Substitutions in a nanobody against a DUF6292 family protein

The target was a DUF6292 family protein from Pseudonocardiaceae, possibly one domain of a longer chain. Its site combined a largely nonpolar patch of helix and strand with neighbouring loops that offered proline rings, aspartates and backbone groups.

Target sequence: MDADTFDRGLRAYVTAVARALGVGEESTTVDSTVPASAYLALDGTPPAFPDRELALLWDERHGWAAAVETHSGEDLLVLGYLDPA

Starting nanobody: QVQLVETGGGLVQAGGSLRLSCAASGNISNALLLGWFRQAPGKQRELVAAIIKVLGTFYADSVKGRFTISRDNTKGSVYLQMNSLKPEDTAVYYCAAYQKDSSGRWQDYWGRGTQVTVSS

No experiment stands behind this account; every structure and binding outcome was computed. Residues are numbered sequentially along each chain, without an antibody scheme. Each step altered the binder and was compared with the baseline, the best design up to then.

Step 1. Leu55→His and Phe58→Trp were made in CDR2. Predicted outcome: loss of affinity. Binder Leu55 had touched target Val17, Trp64 and Leu82, with a backbone hydrogen bond to Ala85, while binder Phe58 lay against target Leu79, Gly80 and Leu82. The variant could not be placed reliably. Added polarity or bulk may have disturbed these nonpolar contacts, and the starting design remained the baseline.

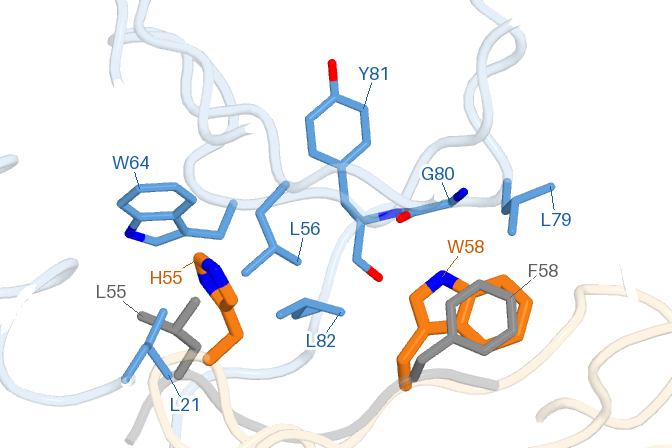
Leu55→His and Phe58→Trp, overlaid on the earlier pose near target Trp64, Leu79 and Leu82, with old side chains gray, new ones orange and target residues blue. These views use one predicted model apiece and draw its polar contacts as dashes; a bond that most other predictions lack is treated as absent in the text.

Step 2. After Lys53→Tyr, Phe58→Leu and Lys100→Thr, predicted affinity was reduced. The binder's Lys53 and Lys100 had donated hydrogen bonds to the backbone of target Ala20 and Gly22, respectively, and Lys53 also touched Leu21. No dependable pose emerged. Both long, flexible donors and a flat ring had been replaced at once, so the cause was unresolved. The baseline stayed.

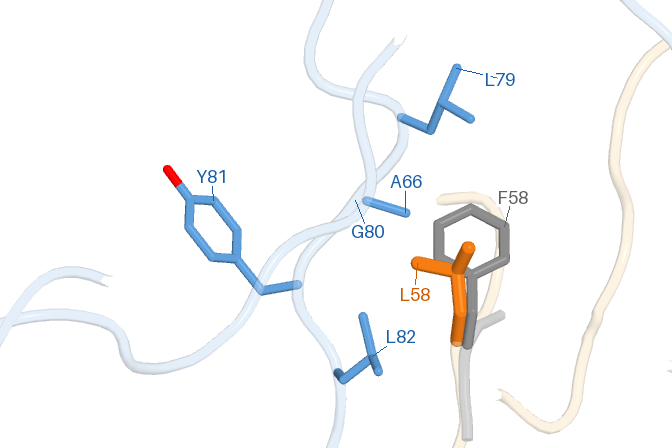
Phe58→Leu beside target Leu79, Gly80 and Leu82.

Step 3. The variant with Gly56→Trp, Thr57→Gly and Phe58→Gln was predicted to bind less strongly than the baseline. Binder Gly56 had only grazed the target from Leu82 to Ala85, and binder Thr57 had made a backbone hydrogen bond with target Asp83. The binding mode became uncertain. Glycine could have loosened that backbone pairing, or glutamine could have suited the leucines poorly. The variant was dropped.

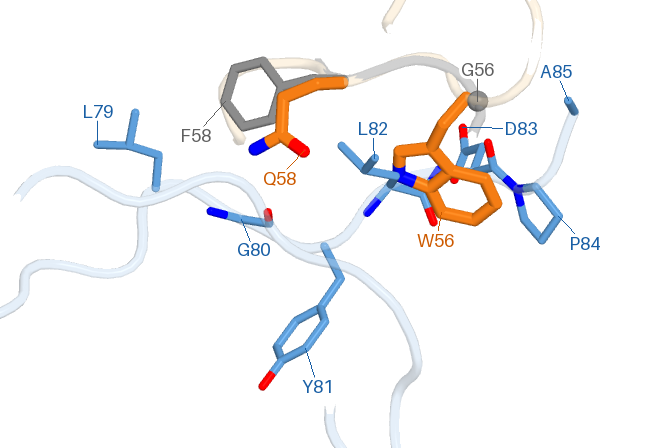
Gly56→Trp and Phe58→Gln, overlaid on the earlier pose along target Leu79 to Ala85.

Step 4. Trp106→Tyr was made alone in CDR3. Predicted outcome: loss of affinity. The tryptophan had rested on target Gly22 and Asp43, whereas the tyrosine variant had no trustworthy pose. Those contacts did not explain why exchanging one aromatic side chain for another mattered. Tryptophan was retained.

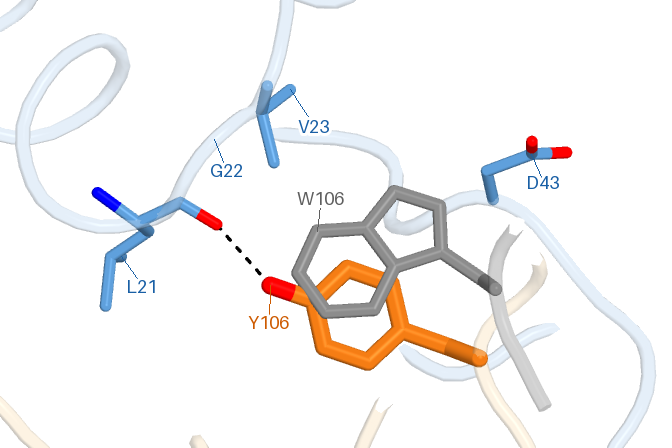
Trp106→Tyr near target Gly22 and Asp43.

Step 5. With Phe58→Thr and Tyr98→Asn, expected affinity fell. Binder Tyr98 had leaned on target Leu42 and hydrogen-bonded to the Asp43 backbone. With both rings gone, the nanobody found no convincing placement. Threonine probably covered target Leu79 and Leu82 less well than phenylalanine, although its effect was not isolated. Neither substitution was kept.

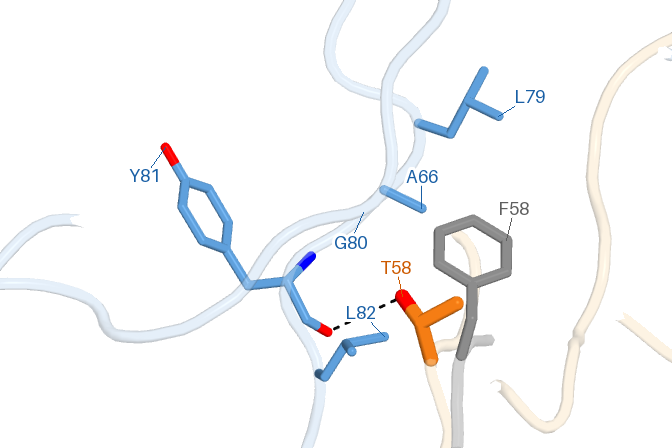
Phe58→Thr facing target Leu79, Gly80 and Leu82.

Step 6. Gly56→His, Trp106→Tyr and Asp108→Ile together appeared, in the model, to weaken binding. Binder Asp108 had sat against target Pro46 and Pro47, and the new contacts could not be read with confidence. Because Trp106→Tyr had already been unfavorable alone, little could be learned about its companions. The baseline was unchanged.

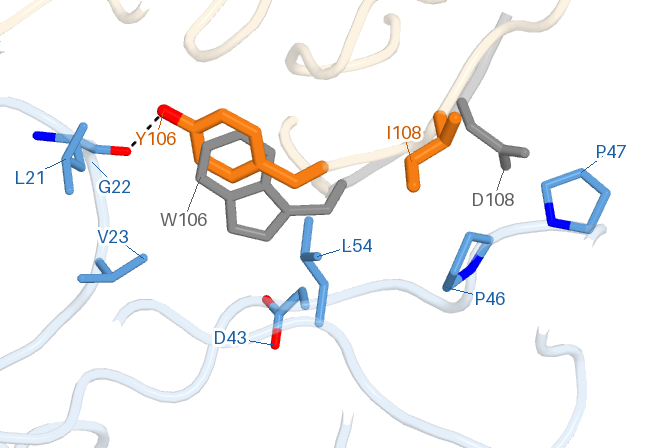
Trp106→Tyr and Asp108→Ile near target Gly22, Asp43, Pro46 and Pro47.

Step 7. Tyr59→Met was made in CDR2. Predicted outcome: gain of affinity. The tyrosine had merely brushed target Asp83, and the methionine made no lasting contact. Elsewhere, binder Phe58 reached target Ala66, while binder Trp106 lost touch with target Asp43. The benefit may have been indirect, since the contacts at position 59 did not explain it. This variant became the baseline.

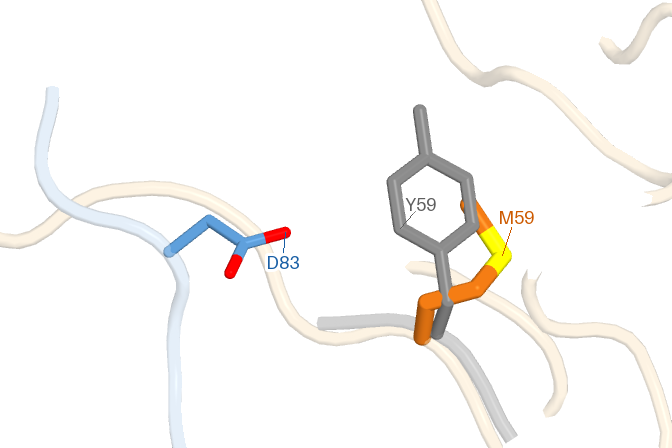
Tyr59→Met near target Asp83.

Step 8. After Gly56→Phe, Tyr98→Ser and Trp106→Thr, predicted affinity improved. The pose shifted. Where glycine had offered no side chain, binder Phe56 packed against target Val17, Leu56, Trp64 and Leu82. Binder Ser98 traded the tyrosine's contacts with target Leu42 and Asp43 for a hydrogen bond to the Thr45 backbone and packing on Pro46 and Pro47. At binder position 106, contact moved from target Gly22 to Thr45.

In CDR1, Leu32 left target Leu21 and gained Gly44 and Leu54, while Leu33 reached target Pro47. Binder Ile52 lost target Leu56, and binder Lys53 lost its bond to target Ala20. Plausibly, the new ring buried nonpolar surface while the smaller CDR3 residues let the target loop nestle differently. No single substitution could take the credit, and all three entered the baseline.

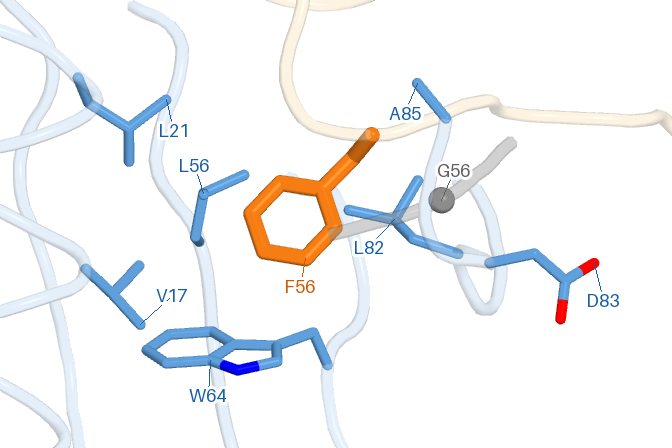
Gly56→Phe among target Val17, Leu56, Trp64 and Leu82.

Step 9. The variant with Leu55→Val, Phe56→Gly and Lys100→Arg was predicted to bind far less strongly than the baseline. In the shifted pose, binder Leu55 had touched target Ala20 and Leu21, and binder Lys100 had formed a salt bridge with target Asp43. No reliable complex was obtained. Valine preserved nonpolar character and arginine preserved charge, making removal of the Phe56 ring the likeliest cause. The baseline stood.

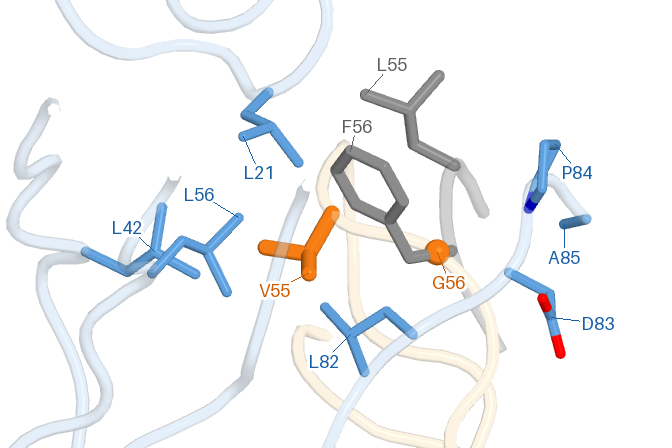
Leu55→Val and Phe56→Gly, overlaid on the earlier pose near target Leu21, Leu56 and Leu82.

Step 10. Phe58→Tyr, Ser98→Leu and Thr106→Trp were combined. Predicted outcome: a large loss of affinity. The baseline's Ser98 and Thr106 had fitted against the target loop at Thr45, but the variant's position was ill defined. Larger side chains may have crowded that loop, or the tyrosine hydroxyl may have been unwelcome near target Leu79 and Leu82. None was carried forward.

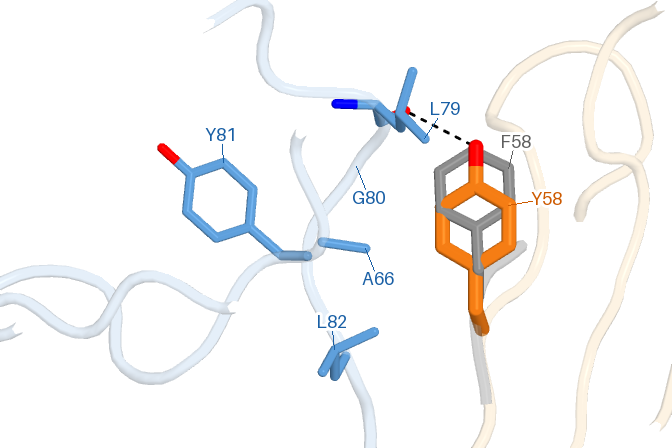
Phe58→Tyr beside target Ala66, Leu79 and Leu82.

Step 11. Following Leu55→Val and Thr106→Asn, computed affinity rose. Binder Val55 kept the leucine's contacts with target Ala20 and Leu21 and its backbone hydrogen bond to Ala85. Binder Asn106 still touched target Thr45 and added a hydrogen bond to its backbone, although binder Lys53 lost one to target Leu21. The amide's new bond was a plausible, though not isolated, source of the gain. Both substitutions joined the baseline, which also suggested that valine had not caused the loss in step 9.

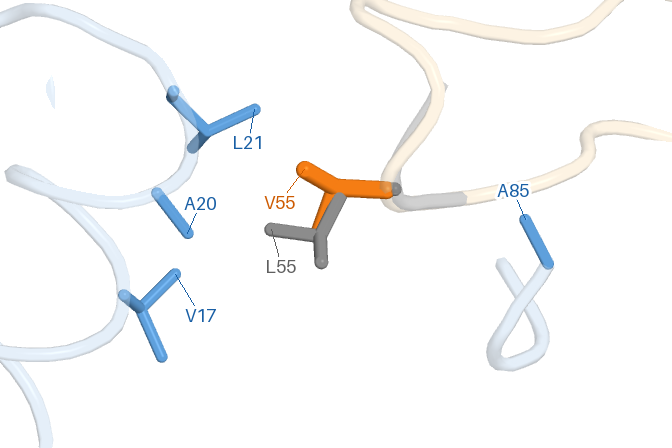
Leu55→Val near target Ala20, Leu21 and Ala85.

Step 12. The variant with Ser98→Gly and Lys100→Thr was predicted to bind about as strongly as the baseline. Glycine gave up the serine's bond to target Thr45 and only skimmed Pro47. Threonine made no persistent contact, whereas the lysine had touched target Asp43 and bonded to its backbone. Binder Leu33 gained target Pro46, perhaps compensating. These polar contacts therefore seemed dispensable, but the baseline was kept.

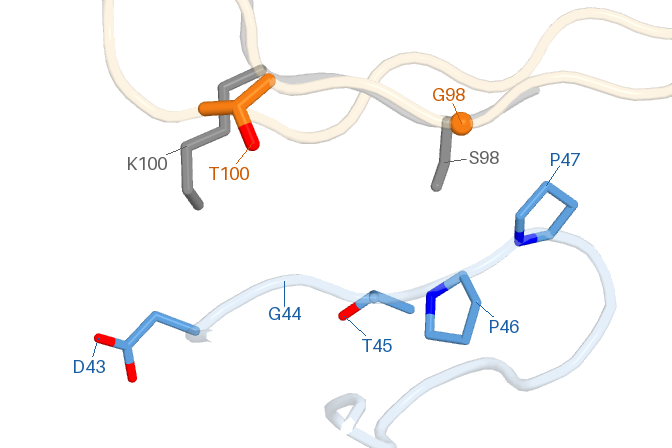
Ser98→Gly and Lys100→Thr along the target loop from Asp43 to Pro47.

Step 13. Leu33→Ile, Ile52→Arg and Phe58→Tyr were made together. Predicted outcome: a large loss of affinity. Binder Leu33 had touched target Pro47, and binder Ile52 had packed against target Leu54 and Leu82. The model settled on no credible arrangement. Burying a charge between leucines would probably be costly, though Phe58→Tyr had also featured in the loss at step 10. The variant was set aside.

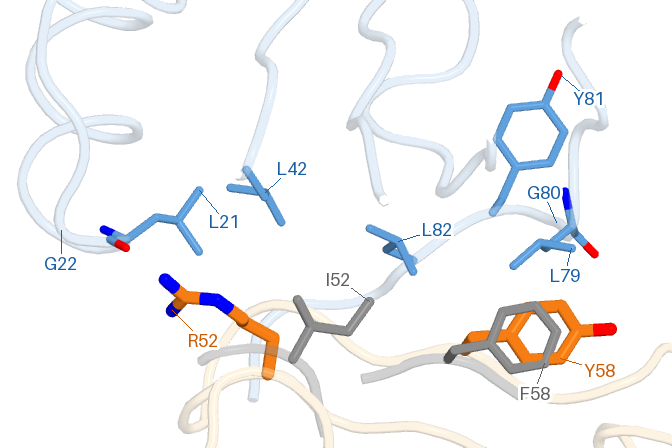
Ile52→Arg and Phe58→Tyr, overlaid on the earlier pose near target Leu21, Leu42, Leu79 and Leu82.

Step 14. After Phe56→Gln and Ser98→Ala, predicted affinity was greatly reduced. Binder Phe56 had been surrounded by target Val17, Leu21, Leu56, Trp64 and Leu82, and the variant had no secure pose. Since binder position 98 had tolerated glycine in step 12, a polar amide replacing the ring seemed a likelier cause than loss of the serine hydroxyl. The baseline held.

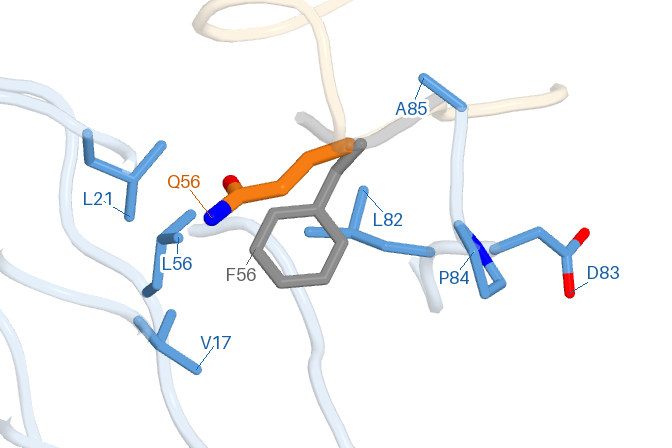
Phe56→Gln, overlaid on the earlier pose among target Val17, Leu21, Leu56 and Leu82.

Step 15. The Leu32→Gly variant was expected to bind far less strongly than the baseline. The leucine had spanned target Leu42, Gly44, Thr45 and Leu54, and without it the nanobody could not be positioned with confidence. Made alone, this substitution pointed to Leu32 as an anchor, although glycine may also have loosened CDR1. Leucine was retained.

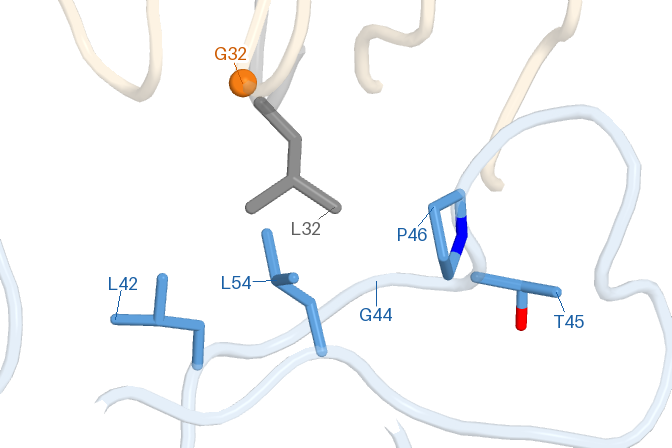
Leu32→Gly beside target Leu42, Gly44, Thr45 and Leu54.

Step 16. Phe58→Ala was made alone. Predicted outcome: a large loss of affinity. The ring had covered target Leu79, Gly80 and Leu82, while alanine made only glancing contact with Ala66, Tyr81 and Leu82. Binder Ile52 lost target Leu54 and Leu82, and binder Val55 lost target Ala20. New contacts, from binder Leu47 to target Leu79 and from binder Lys53 and Met59 to the target backbone, did not make up for this. The ring apparently also held its neighbours in place, and it was kept.

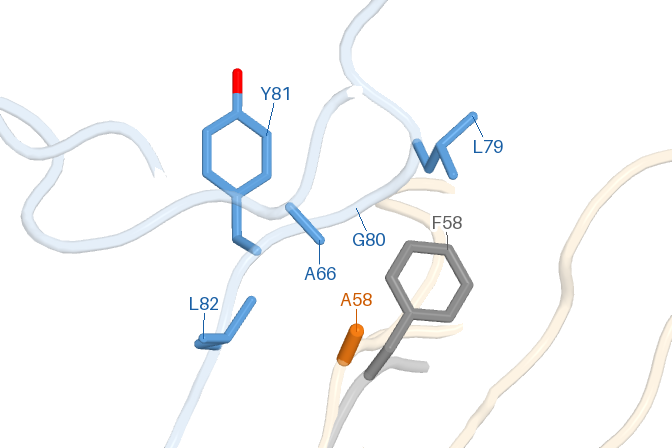
Phe58→Ala facing target Ala66 and Leu79 to Leu82.

The best design was the one from step 11, carrying Leu55→Val, Gly56→Phe, Tyr59→Met, Tyr98→Ser and Trp106→Asn relative to the start. It was predicted to bind far more strongly than the starting nanobody, with a confidently modelled interface.

Final nanobody: QVQLVETGGGLVQAGGSLRLSCAASGNISNALLLGWFRQAPGKQRELVAAIIKVVFTFMADSVKGRFTISRDNTKGSVYLQMNSLKPEDTAVYYCAASQKDSSGRNQDYWGRGTQVTVSS

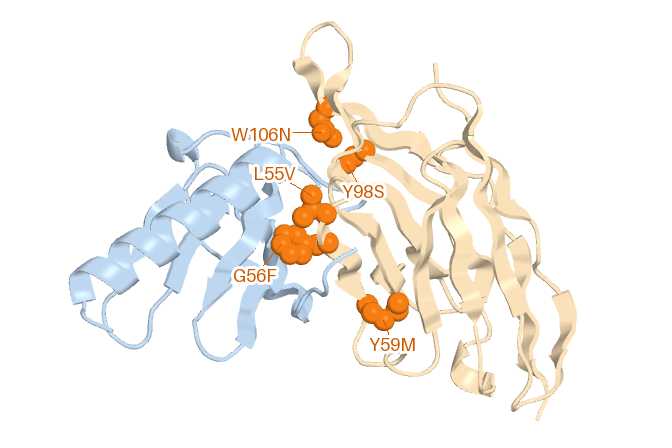
The final complex, with the target pale blue, the binder pale orange and side chains that differ from the start as orange spheres.

Against this target, the predictions favored nonpolar anchors. Single substitutions supported binder Leu32, against target Leu42 and Leu54, and binder Phe58, over target Leu79, Gly80 and Leu82. Combined substitutions supported binder Phe56 among target Val17, Leu21, Leu56, Trp64 and Leu82, with aliphatic neighbours at binder positions 52 and 55. The binder backbone at 55 and 57 paired with target Ala85 and Asp83.

Along the target loop from Thr45 to Ala48, the favored pose had a small residue at binder position 98 and a compact polar one at 106, while binder Leu33, Phe37 and Trp110 rested on target Pro47. The predictions argued against trimming the anchors or replacing Phe58, as every variant that did so fared worse. More tentatively, they disfavored polar or charged side chains in the nonpolar patch, and renewed bulk at binder positions 98 and 106 once the pose had shifted.